# Fitting a nanobody to a Dokdonia DUF4377 protein

A surface that mixes oily and polar side chains poses a chemical problem: a binder has to cover the oily groups without stranding the polar ones away from water. This site, on a DUF4377 domain-containing protein from Dokdonia, was such a surface, with aromatic rings, amides and charges spread across strands and loops.

The target sequence, possibly one domain of the protein: MKYKLFFFLISILAISCTADDDTEVQIRLANISEFDYTNITIRNGISYEDLEAGEVSEYQTFESSYSYMFVQLVANQDTLFIQPIDFVGESLIRGGNYTYEIEANFENNDLGSLRAILVRD

The starting nanobody (VHH), 115 residues long: QVQLQESGGGLVQPGGSLRLSCAASGSISDMENIGWYRQPPGKQREWVATIFGNDVTKYADSVKGRFAISRDNAKNTVYLQMNDLKPEDTAVYYCNAFVDNKNSWGQGTQVTVSS

Predicted complex (target, then binder):
Amino acid sequence: MKYKLFFFLISILAISCTADDDTEVQIRLANISEFDYTNITIRNGISYEDLEAGEVSEYQTFESSYSYMFVQLVANQDTLFIQPIDFVGESLIRGGNYTYEIEANFENNDLGSLRAILVRD
Amino acid sequence: QVQLQESGGGLVQPGGSLRLSCAASGSISDMENIGWYRQPPGKQREWVATIFGNDVTKYADSVKGRFAISRDNAKNTVYLQMNDLKPEDTAVYYCNAFVDNKNSWGQGTQVTVSS
Repeated sequence: MKYKLFFFLISILAISCTADDDTEVQIRLANISEFDYTNITIRNGISYEDLEAGEVSEYQTFESSYSYMFVQLVANQDTLFIQPIDFVGESLIRGGNYTYEIEANFENNDLGSLRAILVRD
Repeated sequence: QVQLQESGGGLVQPGGSLRLSCAASGSISDMENIGWYRQPPGKQREWVATIFGNDVTKYADSVKGRFAISRDNAKNTVYLQMNDLKPEDTAVYYCNAFVDNKNSWGQGTQVTVSS
């Protein structure tokens, strides 16, 4: 018995189904400022690509998240960060897709500052 | 669970110097951000200085040029060198470590700048 099949090389990305669907999140960053962001990290070491003013990143997957996160970046030649200091009693957010909107602000003169809000998509 | 212990506080005259130490129970090379905060009498806690995992340092305007943060990974210790101390620097100083999206705090060390 002879038959030939033409093999299409399909790159199948193996998606792990081990994540808990109640808490698994997809998080992207949005630069909602007028400044370009470089050296972007969240959650103490998770890197994102540089974001020009007004740009939105690709999503990254996390097993869980709180509604606000540590962020560190360079904008306007200054290192800026948000470090949440009171997580006691906070609950994990529900699973889904989110955008972390990050605004660098230099209007207070002495130090640049960041504001961030996590928005469900 | 990182445990932090501050030391090196005390009474000093204006213009004097102190060095604070923060000893950590775990390896500080795994701690990406370590910082100092202070609580002046009757006021809320305020940020003083941070050393990031890449050894970049950042300071509050009120202490720039007078304070220097550093670390010694072999000793699992972070330092705050405080020079040209002023009465307004009087506070309880707290060490903070940020690891895995969580804060750890020390118990604090008192610094008093007075004649």

All structures and binding outcomes here were computed rather than measured. Residues are numbered sequentially along each chain, not by an antibody scheme. Each mutation was made in the nanobody and compared with the baseline, the best design up to that point. The first baseline was the starting sequence, which could not be placed reliably on the target.

## Trial 1: N54D

With N54D in CDR2, predicted binding was weaker than for the baseline. Aspartate kept the size of asparagine but replaced its neutral amide with a negative charge. Neither design had a dependable position on the target, so contacts could not explain the difference. N54 stayed.

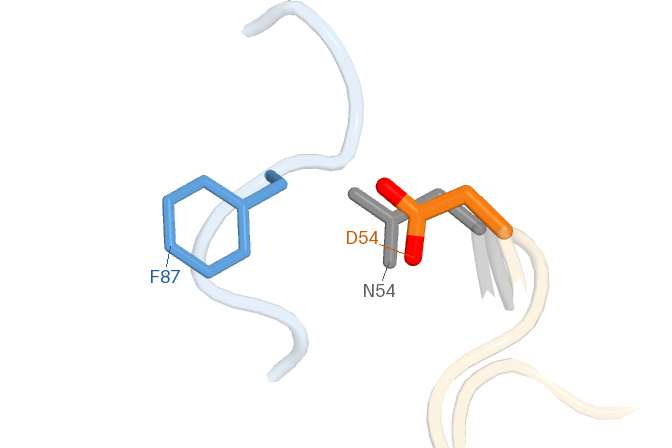
N54D near target F87, with the old binder laid onto the new pose; in close-ups the old side chain is gray, the new one orange and target residues blue. These views use one predicted model apiece and draw its polar contacts as dashes; the description keeps to bonds found in a majority of the models.

## Trial 2: N33A

Introducing N33A in CDR1 gave far tighter predicted binding. The nanobody now settled into a defined position, with A33 just grazing target F70 and Q83. So light a touch suggested that the gain came mainly from removing asparagine, whose larger, polar side chain may have obstructed the approach to the F70 ring. N33A entered the baseline.

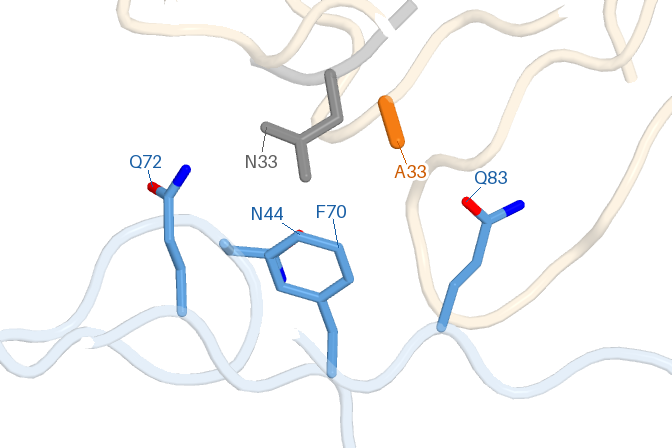
N33A with target N44, F70, Q72 and Q83.

## Trial 3: E32N

E32N, also in CDR1, greatly weakened predicted binding. E32 had lain against target R43, N44 and F70 and hydrogen-bonded to the backbone of N44; with asparagine, the complex could no longer be modelled with confidence. The shorter side chain probably could not reach that backbone, and it also gave up a negative charge beside the positive R43. E32 was kept.

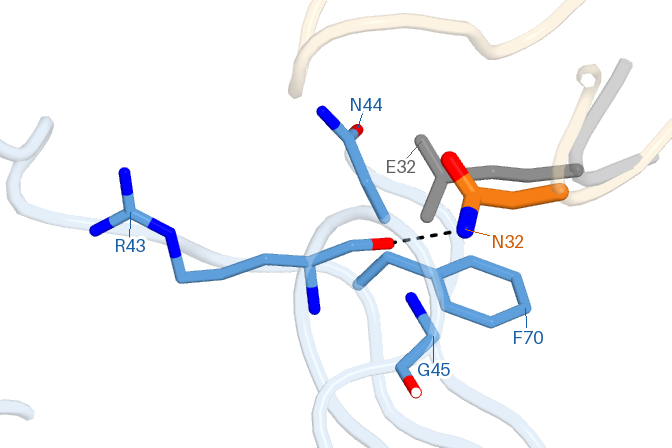
E32N with target R43, N44, G45 and F70.

## Trial 4: N96Y

With N96Y in CDR3, binding was predicted to be much weaker. N96 had made a hydrogen bond to target Q83, whereas the tyrosine variant found no reliable placement. Amides pair well because each can both donate and accept hydrogen bonds, and a bulky ring probably could not fit the same space. The mutation was dropped.

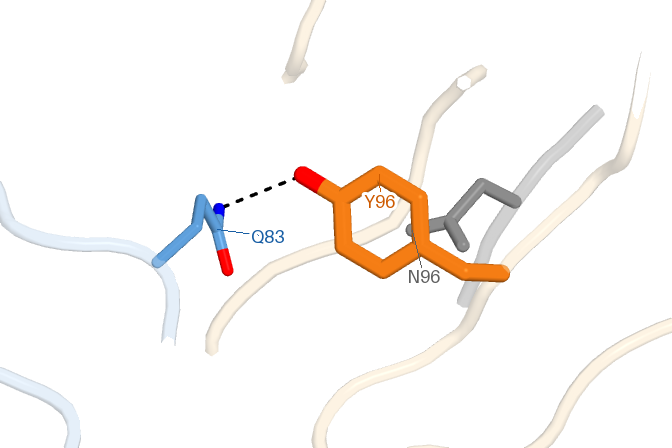
N96Y beside target Q83.

## Trial 5: N54Q

Introducing N54Q loosened predicted binding. N54 in CDR2 had hydrogen-bonded to target Q72, but Q54 made no lasting contact. Binder V56 gained a contact with target F81, while binder W47 lost F81, F52 lost Q72, and E32 lost its bond to the target N44 backbone. One extra methylene apparently misplaced the amide and shifted the wider interface. N54 remained.

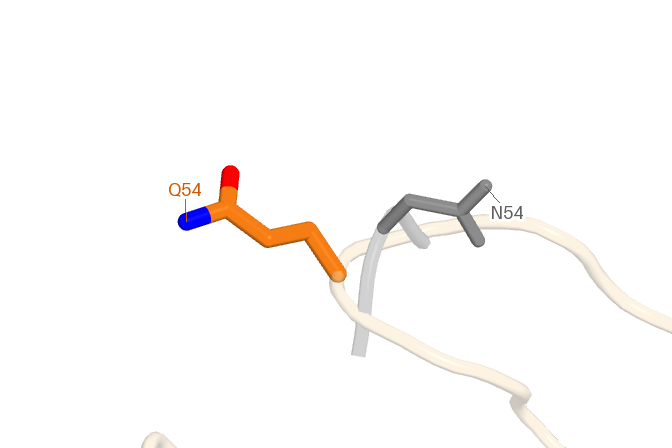
N54Q, with the old binder laid onto the new pose and no target residue near enough to draw.

## Trial 6: D100K

D100K in CDR3 sharply weakened predicted binding. D100 had only brushed target N44, yet lysine left the nanobody without a credible position. That faint contact did not explain so large an effect. The longer, positive side chain may have disturbed the loop or been unwelcome near target R43. D100 was retained.

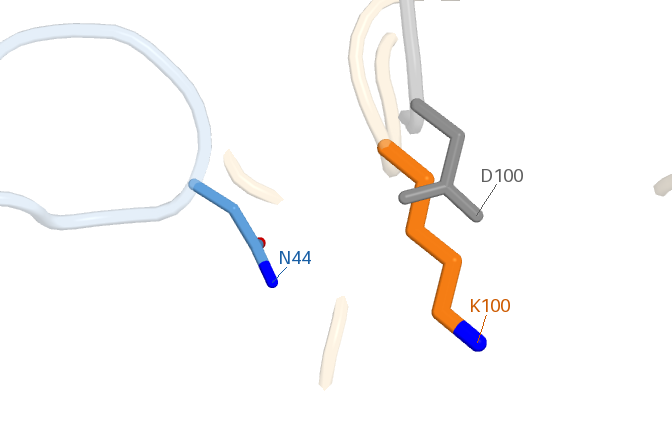
D100K beside target N44.

## Trial 7: F98Y

With F98Y in CDR3, predicted binding was about the same as for the baseline. Both rings rested against target F70, Q83 and P84, and binder A33 drew closer to F70 in the variant. The ring seemed to do the work, while the added hydroxyl was accommodated without evident benefit. The baseline kept F98.

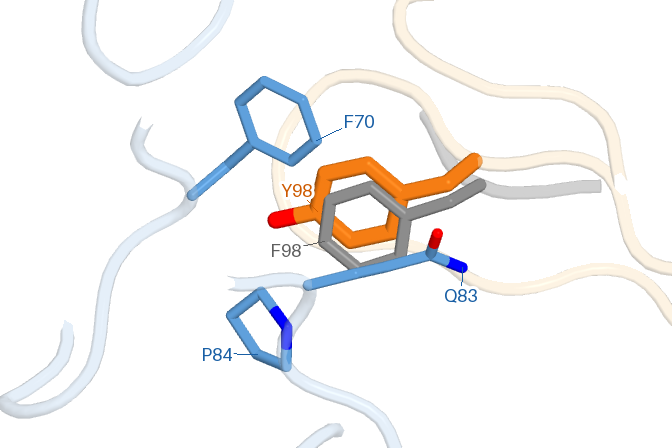
F98Y with target F70, Q83 and P84.

## Trial 8: F52I

Introducing F52I in CDR2 held predicted binding roughly steady. F52 had touched target F70, Q72 and F81; isoleucine kept Q72 and F81 but lost F70. Meanwhile binder A33 closed onto F70 and T50 onto F81. Neighbouring residues may have compensated for the smaller side chain, so an aromatic ring appeared optional here. With no clear gain, F52 stayed.

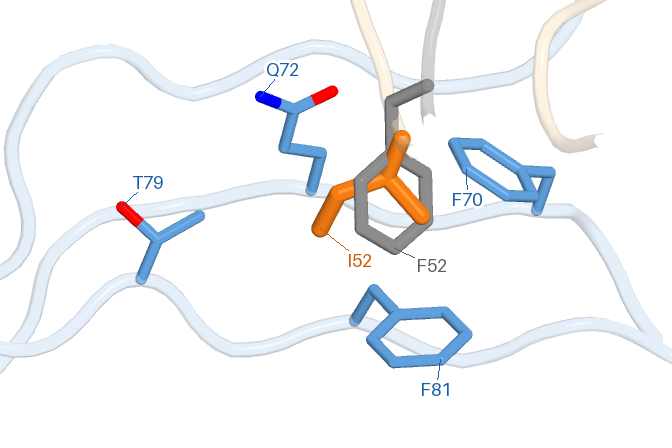
F52I with target F70, Q72, T79 and F81.

## Trial 9: N54R

N54R weakened predicted binding by a wide margin. Where N54 had hydrogen-bonded to target Q72, arginine left the whole docking arrangement uncertain. Together with the glutamine result, this suggested that the CDR2 position needed a short side chain to meet Q72, although the positive charge may also have hurt. N54R was set aside.

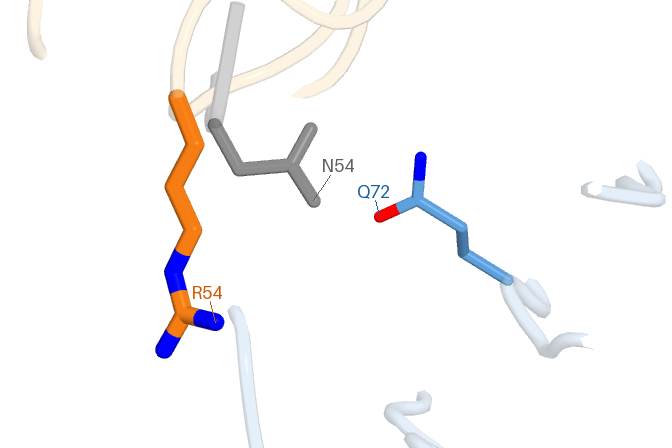
N54R near target Q72, with the variant laid onto the earlier design's pose.

## Trial 10: F98H

With F98H, predicted binding fell far below that of the baseline. F98 had covered target F70, Q83 and P84, but the histidine variant had no trustworthy placement. Since tyrosine had been tolerated, this CDR3 position seemed to need a six-membered carbon ring. Histidine's smaller, more polar ring was probably a poor cover for phenylalanine and proline. F98 was kept.

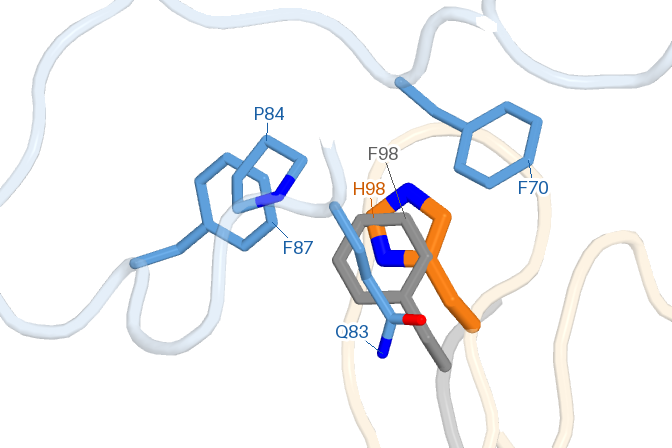
F98H with target F70, Q83, P84 and F87.

## Trial 11: A33V

Introducing A33V gave much looser predicted binding. Alanine had only skimmed target F70 and Q83, whereas valine pressed against F70. The firmer contact did not account for the loss. As both asparagine and valine fared worse than alanine, space here was probably tight, whatever the side chain's polarity. A33 remained.

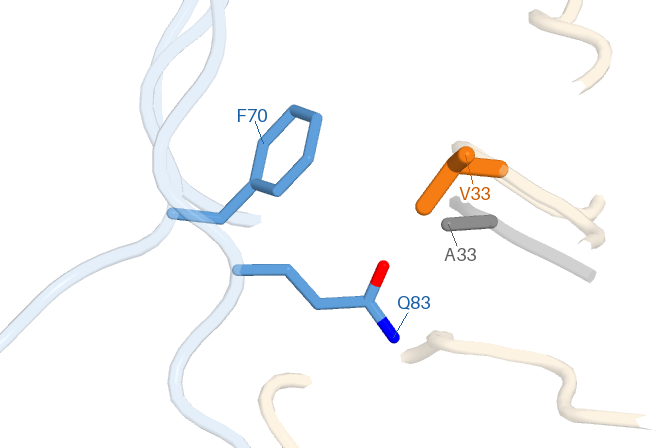
A33V with target F70 and Q83.

## Trial 12: F52Y

F52Y severely weakened predicted binding. F52 had nestled against target F70, Q72 and F81, and adding a hydroxyl left the complex without a well-defined arrangement. Because the smaller, nonpolar isoleucine had been tolerated, the hydroxyl probably either collided with the target or was buried without a partner. The same substitution had been harmless at binder position 98, a reminder that surroundings matter. F52 was retained.

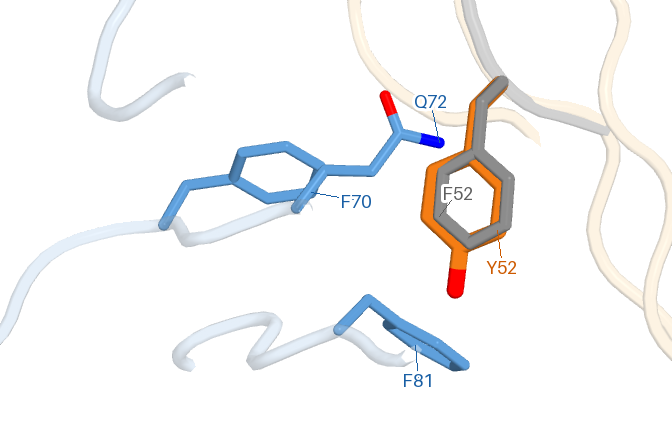
F52Y with target F70, Q72 and F81, the variant laid onto the earlier design's pose.

## Trial 13: N101F

With N101F in CDR3, predicted binding was stronger than for the baseline. N101 had touched only target Y66, while phenylalanine reached R43, Y66 and M69; binder A33 also settled against target F70. Tyrosine, methionine and the flat face of arginine are all good partners for an aromatic ring, so the gain plausibly came from covering that patch. N101F joined N33A in the baseline.

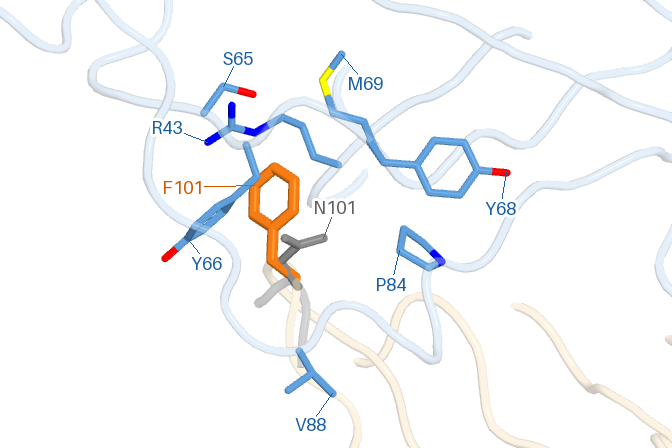
N101F with target R43, Y66, M69 and neighbouring residues.

## Trial 14: D100Y

Introducing D100Y loosened predicted binding considerably. In the updated baseline, D100 hydrogen-bonded to target N44 through both its backbone and its side chain. Tyrosine leaned against N44 but made neither bond. Although a ring had helped at the adjacent CDR3 position, surface contact here seemed a poor exchange for well-aligned polar bonds. D100 stayed.

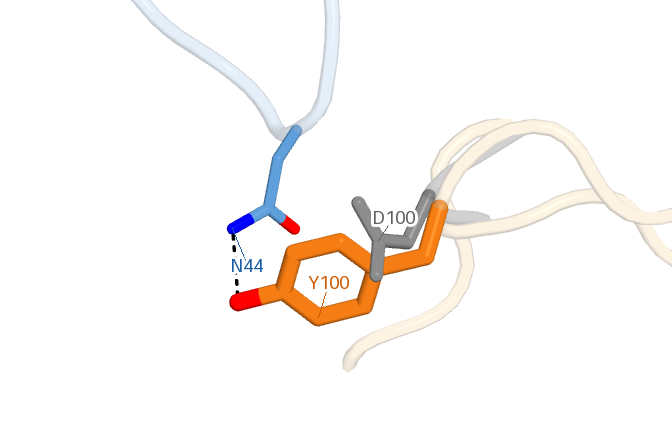
D100Y beside target N44.

## Trial 15: F52V

F52V left predicted binding essentially unchanged. Like isoleucine, valine kept contact with target Q72 and F81 and gave up F70, while binder T50 came to rest on F81. Binder N54 also lost its hydrogen bond to target Q72, with no evident net cost. Position 52 thus seemed to accept nonpolar side chains of several sizes. The baseline kept F52.

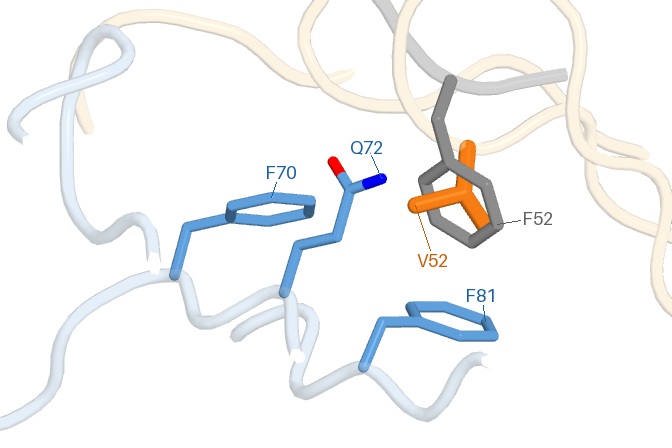
F52V with target F70, Q72 and F81.

## Trial 16: N103Y

With N103Y in CDR3, binding was computed to be far weaker. N103 had hydrogen-bonded to target Q83 and the backbone of P84 while lying against I85. The tyrosine variant could not be positioned reliably. As at binder position 96, a compact amide apparently suited the area around Q83 in a way that a large ring could not. N103 was kept.

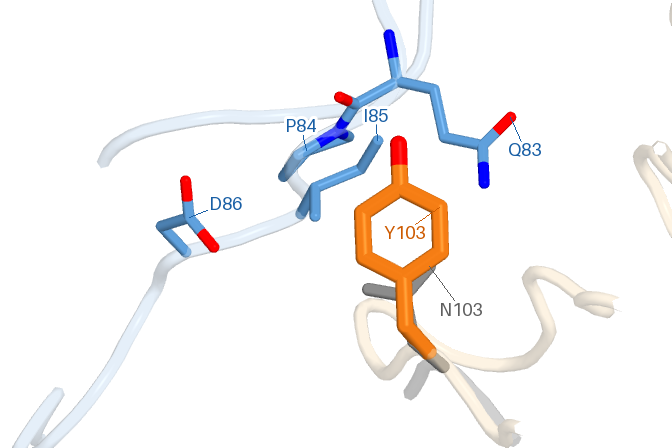
N103Y with target Q83, P84, I85 and D86, the variant laid onto the earlier design's pose.

## Trial 17: D100Q

Introducing D100Q gave far looser predicted binding. The hydrogen bonds from D100 to target N44 disappeared, and glutamine made only glancing contact with it. Polarity alone was evidently not enough. Lysine, tyrosine and glutamine were all longer than aspartate and all lacked its negative charge, so either property, or both, could have mattered. D100 remained.

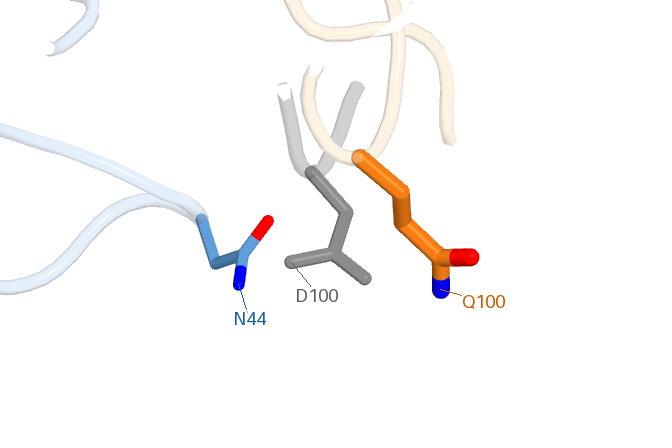
D100Q beside target N44.

## Trial 18: A33L

A33L greatly weakened predicted binding. A33 had rested on target F70, and leucine extended to F81 and Q83 as well. Binder Y37 gained a hydrogen bond to target Q83 and F52 gained contact with target T79, but N103 lost contact with target I85. The added contacts did not explain the outcome. As with asparagine and valine, extra bulk probably kept the surfaces from seating properly. A33 was retained.

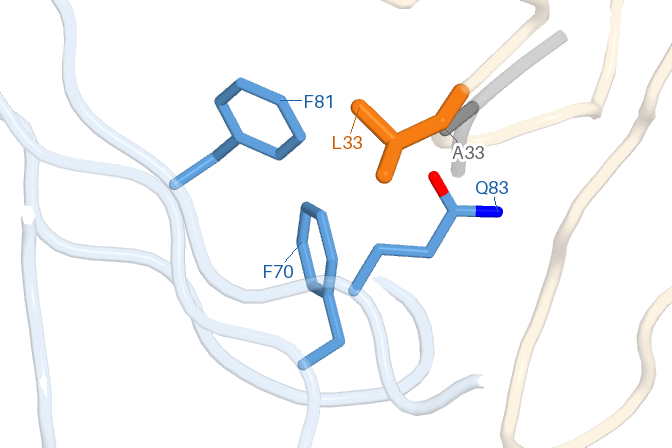
A33L with target F70, F81 and Q83.

## Trial 19: N54D

With N54D in place, predicted binding was stronger than for the baseline. Both residues hydrogen-bonded to target Q72, so the contacts alone did not explain the gain. Aspartate preserved the short reach that glutamine and arginine had exceeded, and its charge may have made it a better acceptor. The same mutation had fared worse in trial 1, before N33A and N101F, when there was perhaps no settled interface for it to exploit. N54D was carried forward.

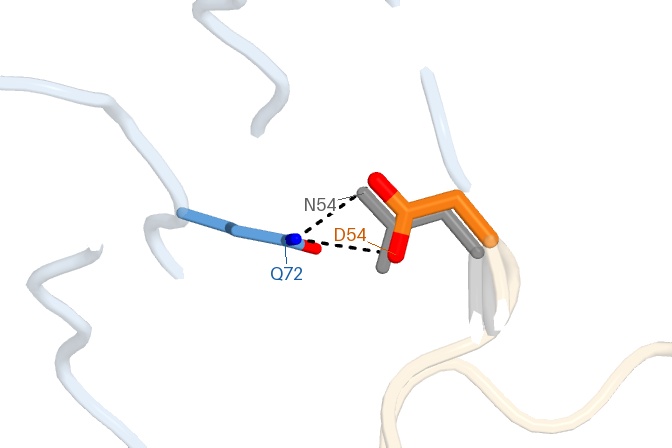
N54D beside target Q72.

## The resulting design

The best design combined N33A, N54D and N101F. It had a confidently modelled interface and was predicted to bind far better than the starting nanobody.

Its sequence: QVQLQESGGGLVQPGGSLRLSCAASGSISDMEAIGWYRQPPGKQREWVATIFGDDVTKYADSVKGRFAISRDNAKNTVYLQMNDLKPEDTAVYYCNAFVDFKNSWGQGTQVTVSS

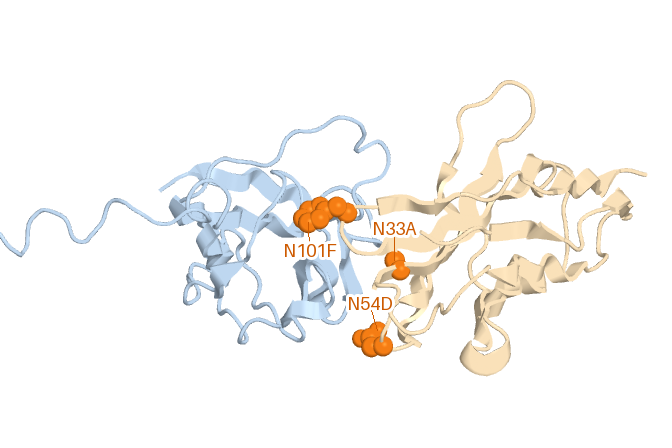
The whole final complex, with the target pale blue, the binder pale orange and side chains that differ from the start as orange spheres.

## What this target wants from a binder

Around target F70 and F81, the predictions favored carefully sized nonpolar groups: alanine at binder position 33, phenylalanine, isoleucine or valine at 52, and phenylalanine or tyrosine at 98. They also favored phenylalanine at 101, against target R43, Y66 and M69.

The polar positions appeared to need the right reach. The predictions favored binder E32 and D100 at target N44, and the compact amides N96 and N103 at target Q83. Once the interface had formed, aspartate was preferred at binder position 54, facing target Q72.

Other modelled contacts were never tested by mutation. Binder R45 and K58 formed salt bridges with target D86 and D78, respectively. Binder W47 lay against target F81, Y37 and W105 against I85, V56 against T79, and D61 against L111.

The predictions argued against side chains larger than alanine at 33, longer ones at 54 or 100, asparagine at 32, histidine at 98, and tyrosine at 52, 96 or 103. Overall, they favored a close fit in size and polarity over simply adding contacts.